Side-chain changes in a minibinder for a LytTR family protein

The target is a LytTR family DNA-binding domain-containing protein from Prevotellaceae, or possibly one domain of it. The binding site spans strands and loops, mixing aromatic rings with charged side chains.

Target sequence: MKQDELLDFGEDSRQSPYVARDGFFVKTDEKWEKVRYDEILWVRAFENGSVMFLTDERSLMVNHRLWRIEEMLQEHKNFVRINRSEIVNLDAVDGFEGNCYYIGKNPLYATGDYRQRMEGVFVKAKQQ

Starting binder, 64 residues: NDDDENLLEDLRDNLDIVADKLAELREVRRRGGSRIQIEEAADHRDFAKLSLIRLIEKGLRRAQ

Folding the sequences together gives this model.
Amino acid sequence: MKQDELLDFGEDSRQSPYVARDGFFVKTDEKWEKVRYDEILWVRAFENGSVMFLTDERSLMVNHRLWRIEEMLQEHKNFVRINRSEIVNLDAVDGFEGNCYYIGKNPLYATGDYRQRMEGVFVKAKQQ
Amino acid sequence: NDDDENLLEDLRDNLDIVADKLAELREVRRRGGSRIQIEEAADHRDFAKLSLIRLIEKGLRRAQ
């Protein structure tokens, strides 16, 4: 038995909102919807919000600017902002050449100051 | 006012995105990109233009 664990009884347990382990809630025009981290392929800024591109050819228009989505994803290192308007899920990239990263048939370009974030990011099979 | 400043910021951001995507399309063409690469870069430019146009339309409705 540990005295520290006994002394923890009776402490308040709710100081922060619940943080789901597999995703987070985003606001659409209609409601707050849960998006799961493993469903997010990439995100693109649109108007004063964003479009989230999801698995199974779904997309979701959300009322959050891209920098806010980036903030929600910051603890998940597989999400990288690659240019002014797009965040990619590295787990969804299935090919690349130079600064072009492919998610399916979609070429996404790492540009400007963001380009260095993608240098050496993938383990590659050895050449020669 | 604050609403006008937010709209101007959004317009500036969206204009910068359009410029980025136009530059990407020009680069893909200059380096001899495939038909598919050119078509997708053009689609990205068109998406950015639509975003900008819709923001402009929102601003015009507010100014009435």

The binder's first helix runs past the target's R65, R84 and Y109, while its second meets the target's F46, E47, R44 and Y102. Every structure and every verdict on binding here is computed, not measured. Each design mutates the best binder so far, called the template.

Against the template, V28M+R31Y+L50G likely loses on binding by a wide margin. In the starting binder, V28 rests against the target's Y109, R31 grazes N99 and Y109, and L50 covers F46. The variant has no reliable bound arrangement. Glycine removes a hydrophobic side chain and tends to loosen helices, making L50G a plausible but unproven cause.

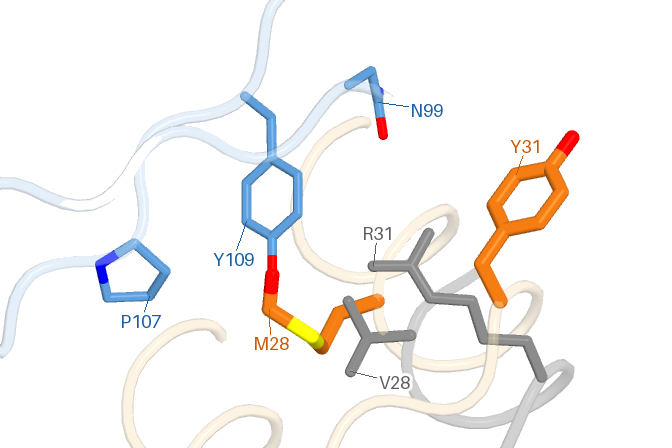
V28M and R31Y near the target's N99, P107 and Y109, with old side chains gray, new ones orange and target residues blue. Only one of the repeated predictions is pictured each time, with dashes for its possible hydrogen bonds; a bond that most other predictions lack is treated as absent in the text.

With D10E+N14F, predicted association with the target deteriorates sharply. On helix 1, D10 forms a salt bridge with the target's R65, and N14 hydrogen bonds to the backbone of E47. Glutamate keeps the charge but reaches farther, while a phenylalanine ring cannot make that hydrogen bond. Either could explain why the variant's placement is uncertain.

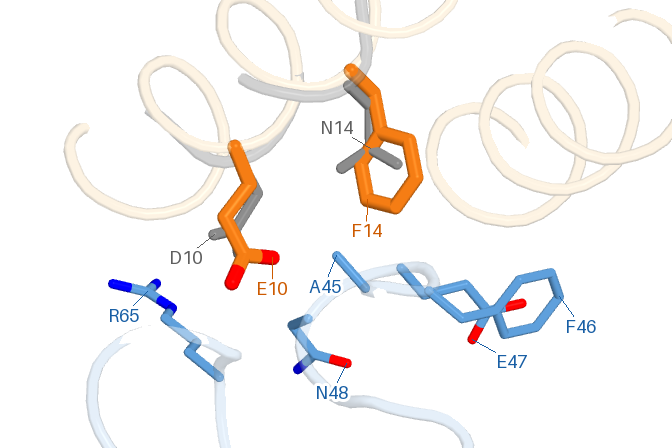
D10E and N14F overlaid on the template's pose, near the target's E47, N48 and R65.

Predicted binding under N6E+K21D is improved, and this design becomes the template. Both positions lie on helix 1. Residue 6 only brushes the target's R65 before and after, while residue 21 gives up its salt bridge to the target's E86 without finding a steady partner. These contacts do not explain the gain.

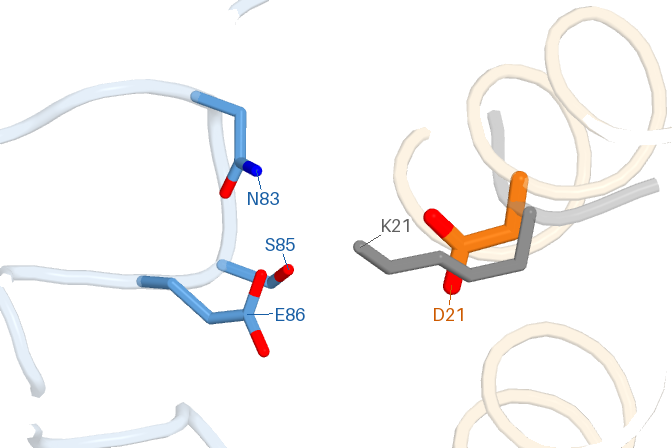
K21D near the target's N83, S85 and E86.

The L7F+E24Q+Q37Y variant is expected to bind much more strongly, and all three mutations carry forward. Position 7 has no lasting target contact either way. Q24 still lies against the target's Y109, and its neutral amide adds a hydrogen bond to N99. On helix 2, Y37 loses the glutamine's hydrogen bond to the target's Y102, but the binder's E40 now bonds to and leans on that tyrosine. The backbone of the binder's A41 also bonds to Y109, which V28 no longer covers. This rearrangement may underlie the gain, though no single mutation can take credit.

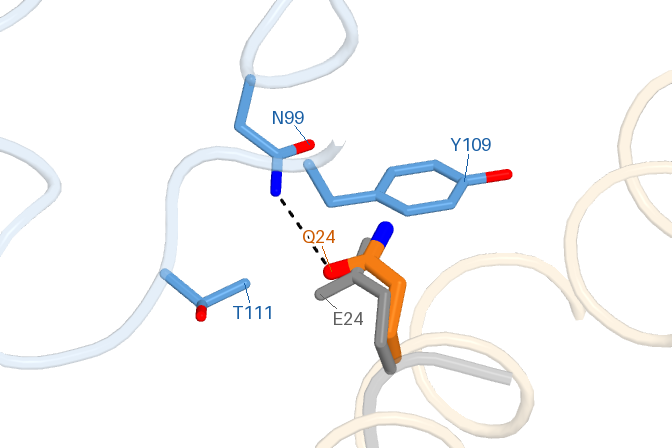
E24Q near the target's N99, Y109 and T111.

Upon D13E+R31V, the complex is predicted to form far less readily. On helix 1, the longer E13 reaches salt bridges with the target's R81 and R84, while V31 loses a faint contact with N99. Elsewhere, the binder's Q24 loses its bond to N99, and Y37 replaces E40 at the target's Y102. Those shifts may outweigh the new charge pairs.

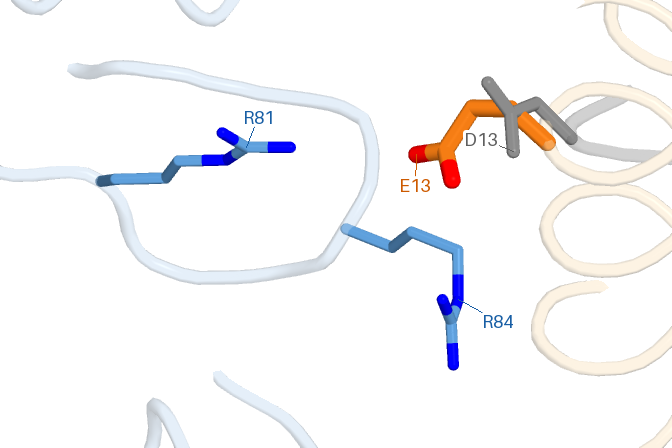
D13E near the target's R81 and R84.

Against the template, D21K+E40G loses on predicted binding. The template's D21 by now pairs with the target's R44, and lysine trades that for S85 and E86. Glycine at 40 gives up the hold on the target's Y102 and most contact with P107. The binder's D20 also parts from the target's R84, and H44 loses its hydrogen bonds to R44, so the cost may be spread across both helices.

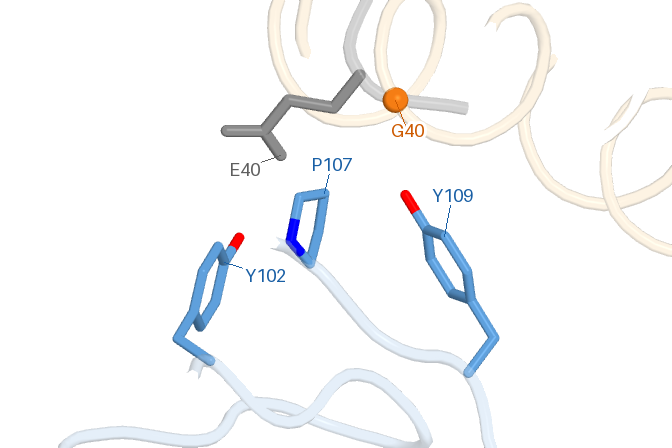
E40G near the target's Y102, P107 and Y109.

With I17Q+F47R+S51A, modelled association deteriorates greatly, leaving no dependable pose. In the template, I17 sits against the target's R84 and S85, F47 against R44 and F46, and S51 hydrogen bonds to the backbone of E47. Arginine at 47 would bring positive charge beside R44, and alanine at 51 lacks the bonding hydroxyl. Both are plausible costs.

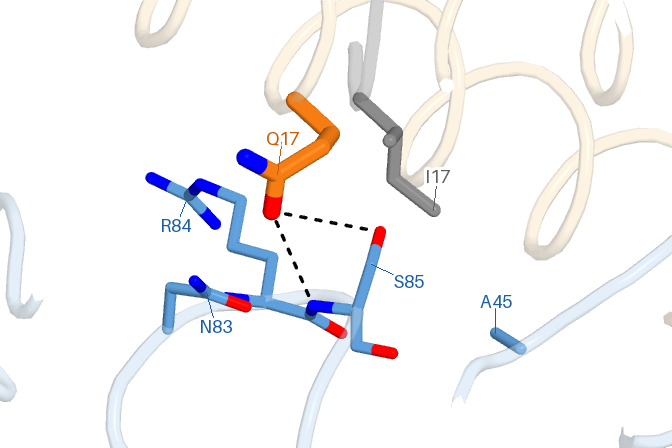
I17Q near the target's A45, R84 and S85.

Computed binding under D20E+H44Q+F47Q is severely impaired. The template's D20 pairs with the target's R84, while H44 hydrogen bonds to R44 and E86 and nestles against Y109. Glutamines at 44 and 47 remove flat rings from successive turns of helix 2, which may be why the variant cannot be placed with confidence.

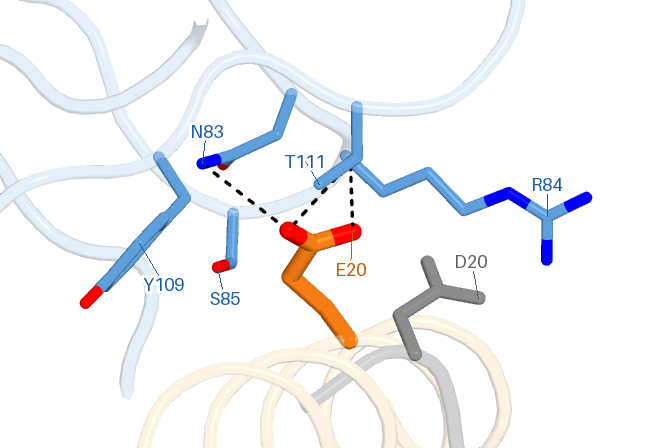
D20E near the target's R84, S85 and T111.

The H44Q+S51A variant is predicted to bind far less strongly, again without a clear pose. Keeping the binder's F47 is therefore not enough. Glutamine may fail to reproduce histidine's fit among the target's R44, E86 and Y109, or the serine's bond to the target's E47 backbone may be the greater loss.

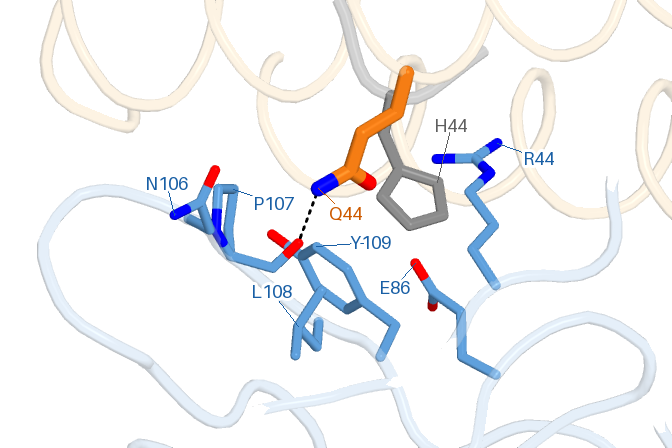
H44Q near the target's R44, E86 and Y109.

Upon R54E+L55A, the complex is expected to form much less readily, and its geometry is unresolved. Both original helix 2 residues press against the target's E47, with R54 also forming a salt bridge. Glutamate probably turns attraction into repulsion, while alanine offers less surface than leucine.

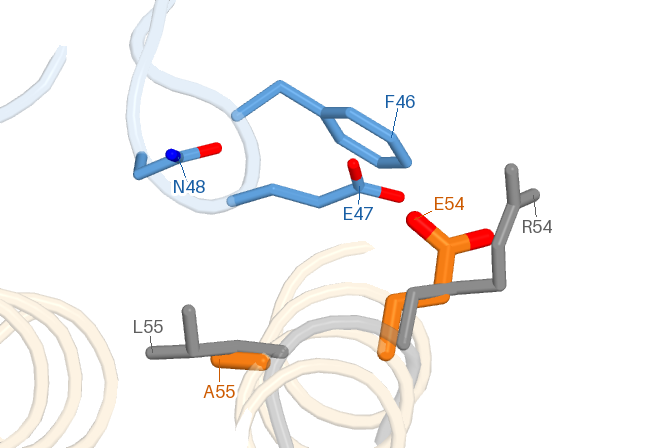
R54E and L55A overlaid on the template's pose, near the target's F46, E47 and N48.

Against the template, Y37F+A41K loses heavily on predicted binding. Y37 only skims the target's Y102, so its hydroxyl seems a small loss. A41 sits close enough to bond to the target's Y109 through its backbone, and a long lysine may not fit there. Without a trustworthy pose, crowding remains an inference.

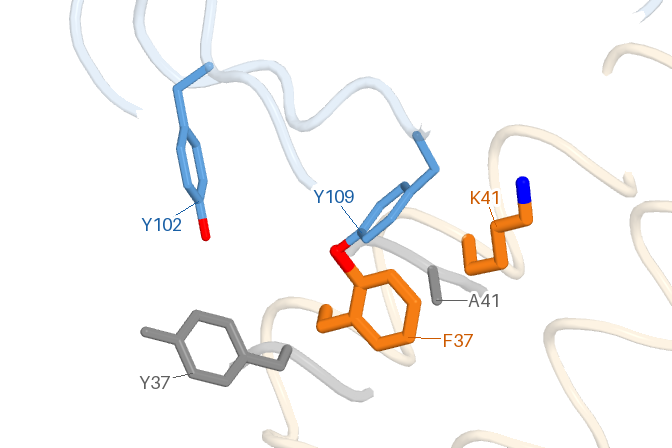
Y37F and A41K near the target's Y102 and Y109.

With Q24N+A41Y, computed association falls steeply, and no convincing arrangement emerges. Asparagine may be too short to keep Q24's contacts with the target's N99 and Y109. Tyrosine again adds bulk at binder position 41, consistent with a tight space, although neither replacement there is tested alone.

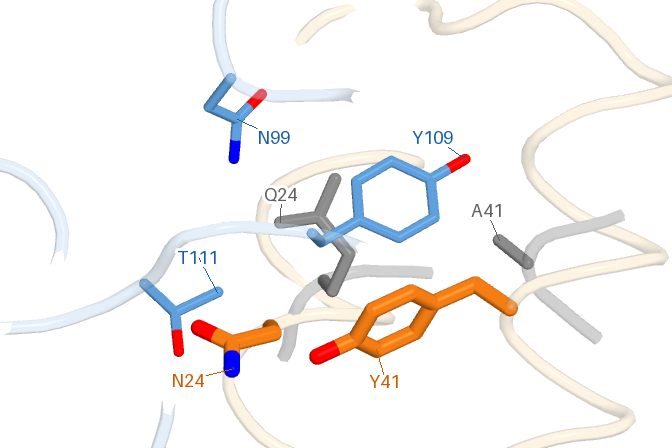
Q24N and A41Y near the target's N99, Y109 and T111.

Predicted binding under N14L+I17L+S51I is greatly impaired, with the binder's position left uncertain. N14 and S51 hydrogen bond to the target's E47 backbone from different helices, which hydrocarbon side chains cannot do. Leucine at 17 also changes the shape presented to the target's R84 and S85. Leaving polar backbone unpaired may be part of the cost.

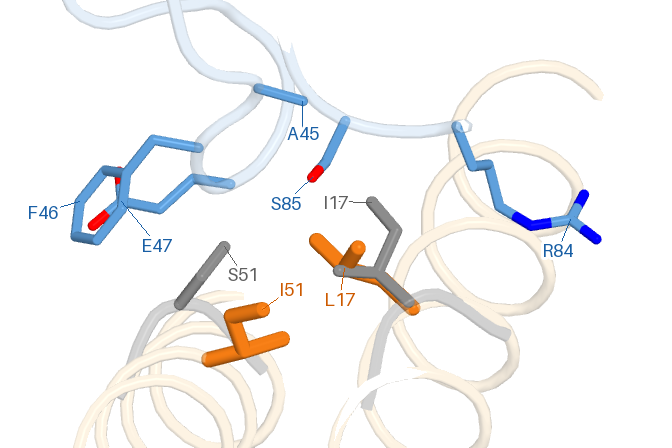
I17L and S51I overlaid on the template's pose, near the target's F46, E47, R84 and S85.

The D20E+K58R variant is expected to bind much less strongly, despite keeping both charges. E20 exchanges the salt bridge with the target's R84 for packing and hydrogen bonds involving T111 and R84. R58 still pairs with the target's E47 but loses the bond to N48. The binder's A41 and H44 also lose contacts with Y109, suggesting that longer side chains disturb how the helices sit.

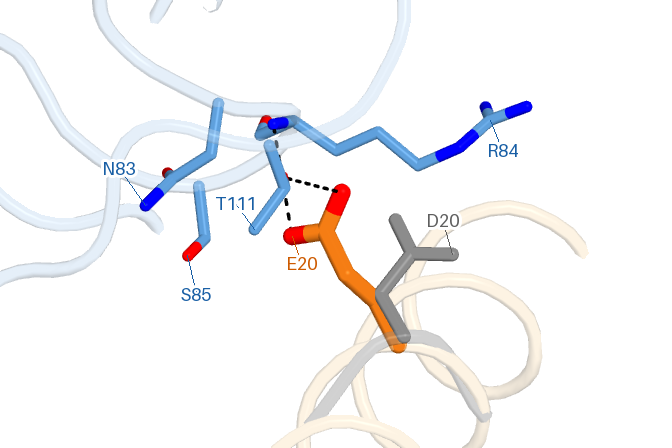
D20E near the target's N83, R84 and T111.

Upon I17H+Y37R, the complex is predicted to form more readily, and this design becomes the template. H17 keeps isoleucine's packing against the target's R84 and S85 and adds a hydrogen bond to the R84 backbone. R37 hydrogen bonds to the target's Y102, which tyrosine hardly reached. The binder's D16 gains a backbone bond to R84, and F47 now meets the target's F53. Either mutation could be responsible.

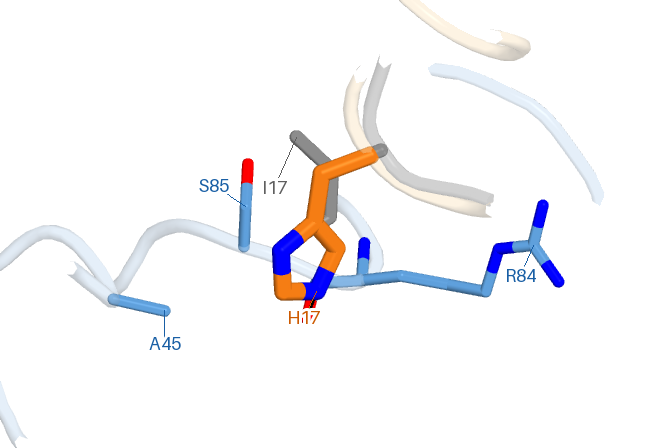
I17H near the target's A45, R84 and S85.

Against the template, N14I+H17L+H44Q loses badly on predicted binding and yields no reliable pose. The nonpolar side chains at 14 and 17 cannot bond to the target's backbone at E47 and R84, and position 44 again loses its ring beside the target's R44. All three changes may contribute.

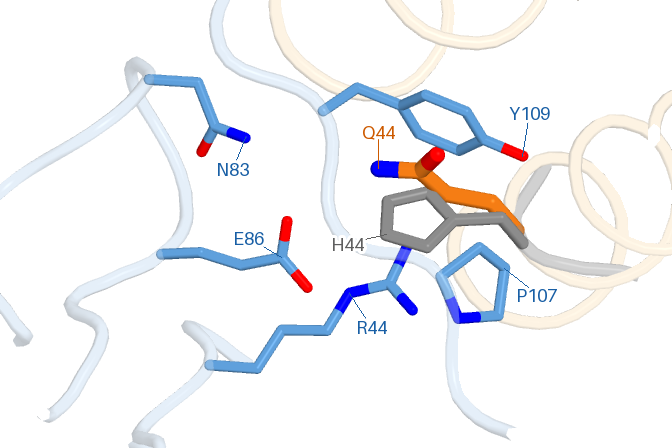
H44Q overlaid on the template's pose, near the target's R44, E86 and Y109.

The best-ranked design carries N6E+L7F+I17H+K21D+E24Q+Q37R relative to the start. Its interface is confidently modelled, and its predicted binding is far better than the starting binder's.

Final sequence: NDDDEEFLEDLRDNLDHVADDLAQLREVRRRGGSRIRIEEAADHRDFAKLSLIRLIEKGLRRAQ

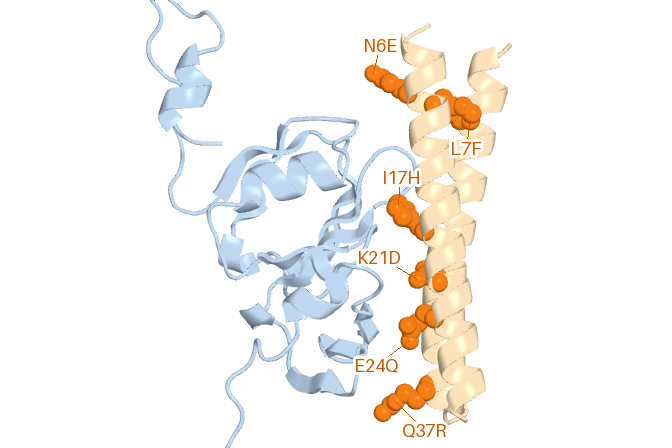
The final complex, with the target pale blue, the binder pale orange and side chains that differ from the start as orange spheres.

The predictions favor a binder that combines close packing with well-placed polar groups. On helix 1, that means N14 and H17 bonding to the target's loop backbone, and a neutral Q24 beside its N99 and Y109. Short acids face the target's arginines: D10 at R65, D16 and D20 at R84, and D21 at R44.

On helix 2, they favor R37 and E40 bonding to the target's Y102, a small A41 beside Y109, and the rings of H44 and F47 around R44. The binder's L50 covers the target's F46, while the hydroxyl of S51, the bulk of L55 and the positive charges of R54 and K58 surround E47.

Because the mutations come in groups, these preferences are inferences. The predictions argue against glycine at 40 or 50, bulk at 41, nonpolar residues at 14 or 51, losing the rings at 44 or 47, and an acid at 54. Even swaps that preserve charge or add salt bridges can accompany much weaker predicted binding.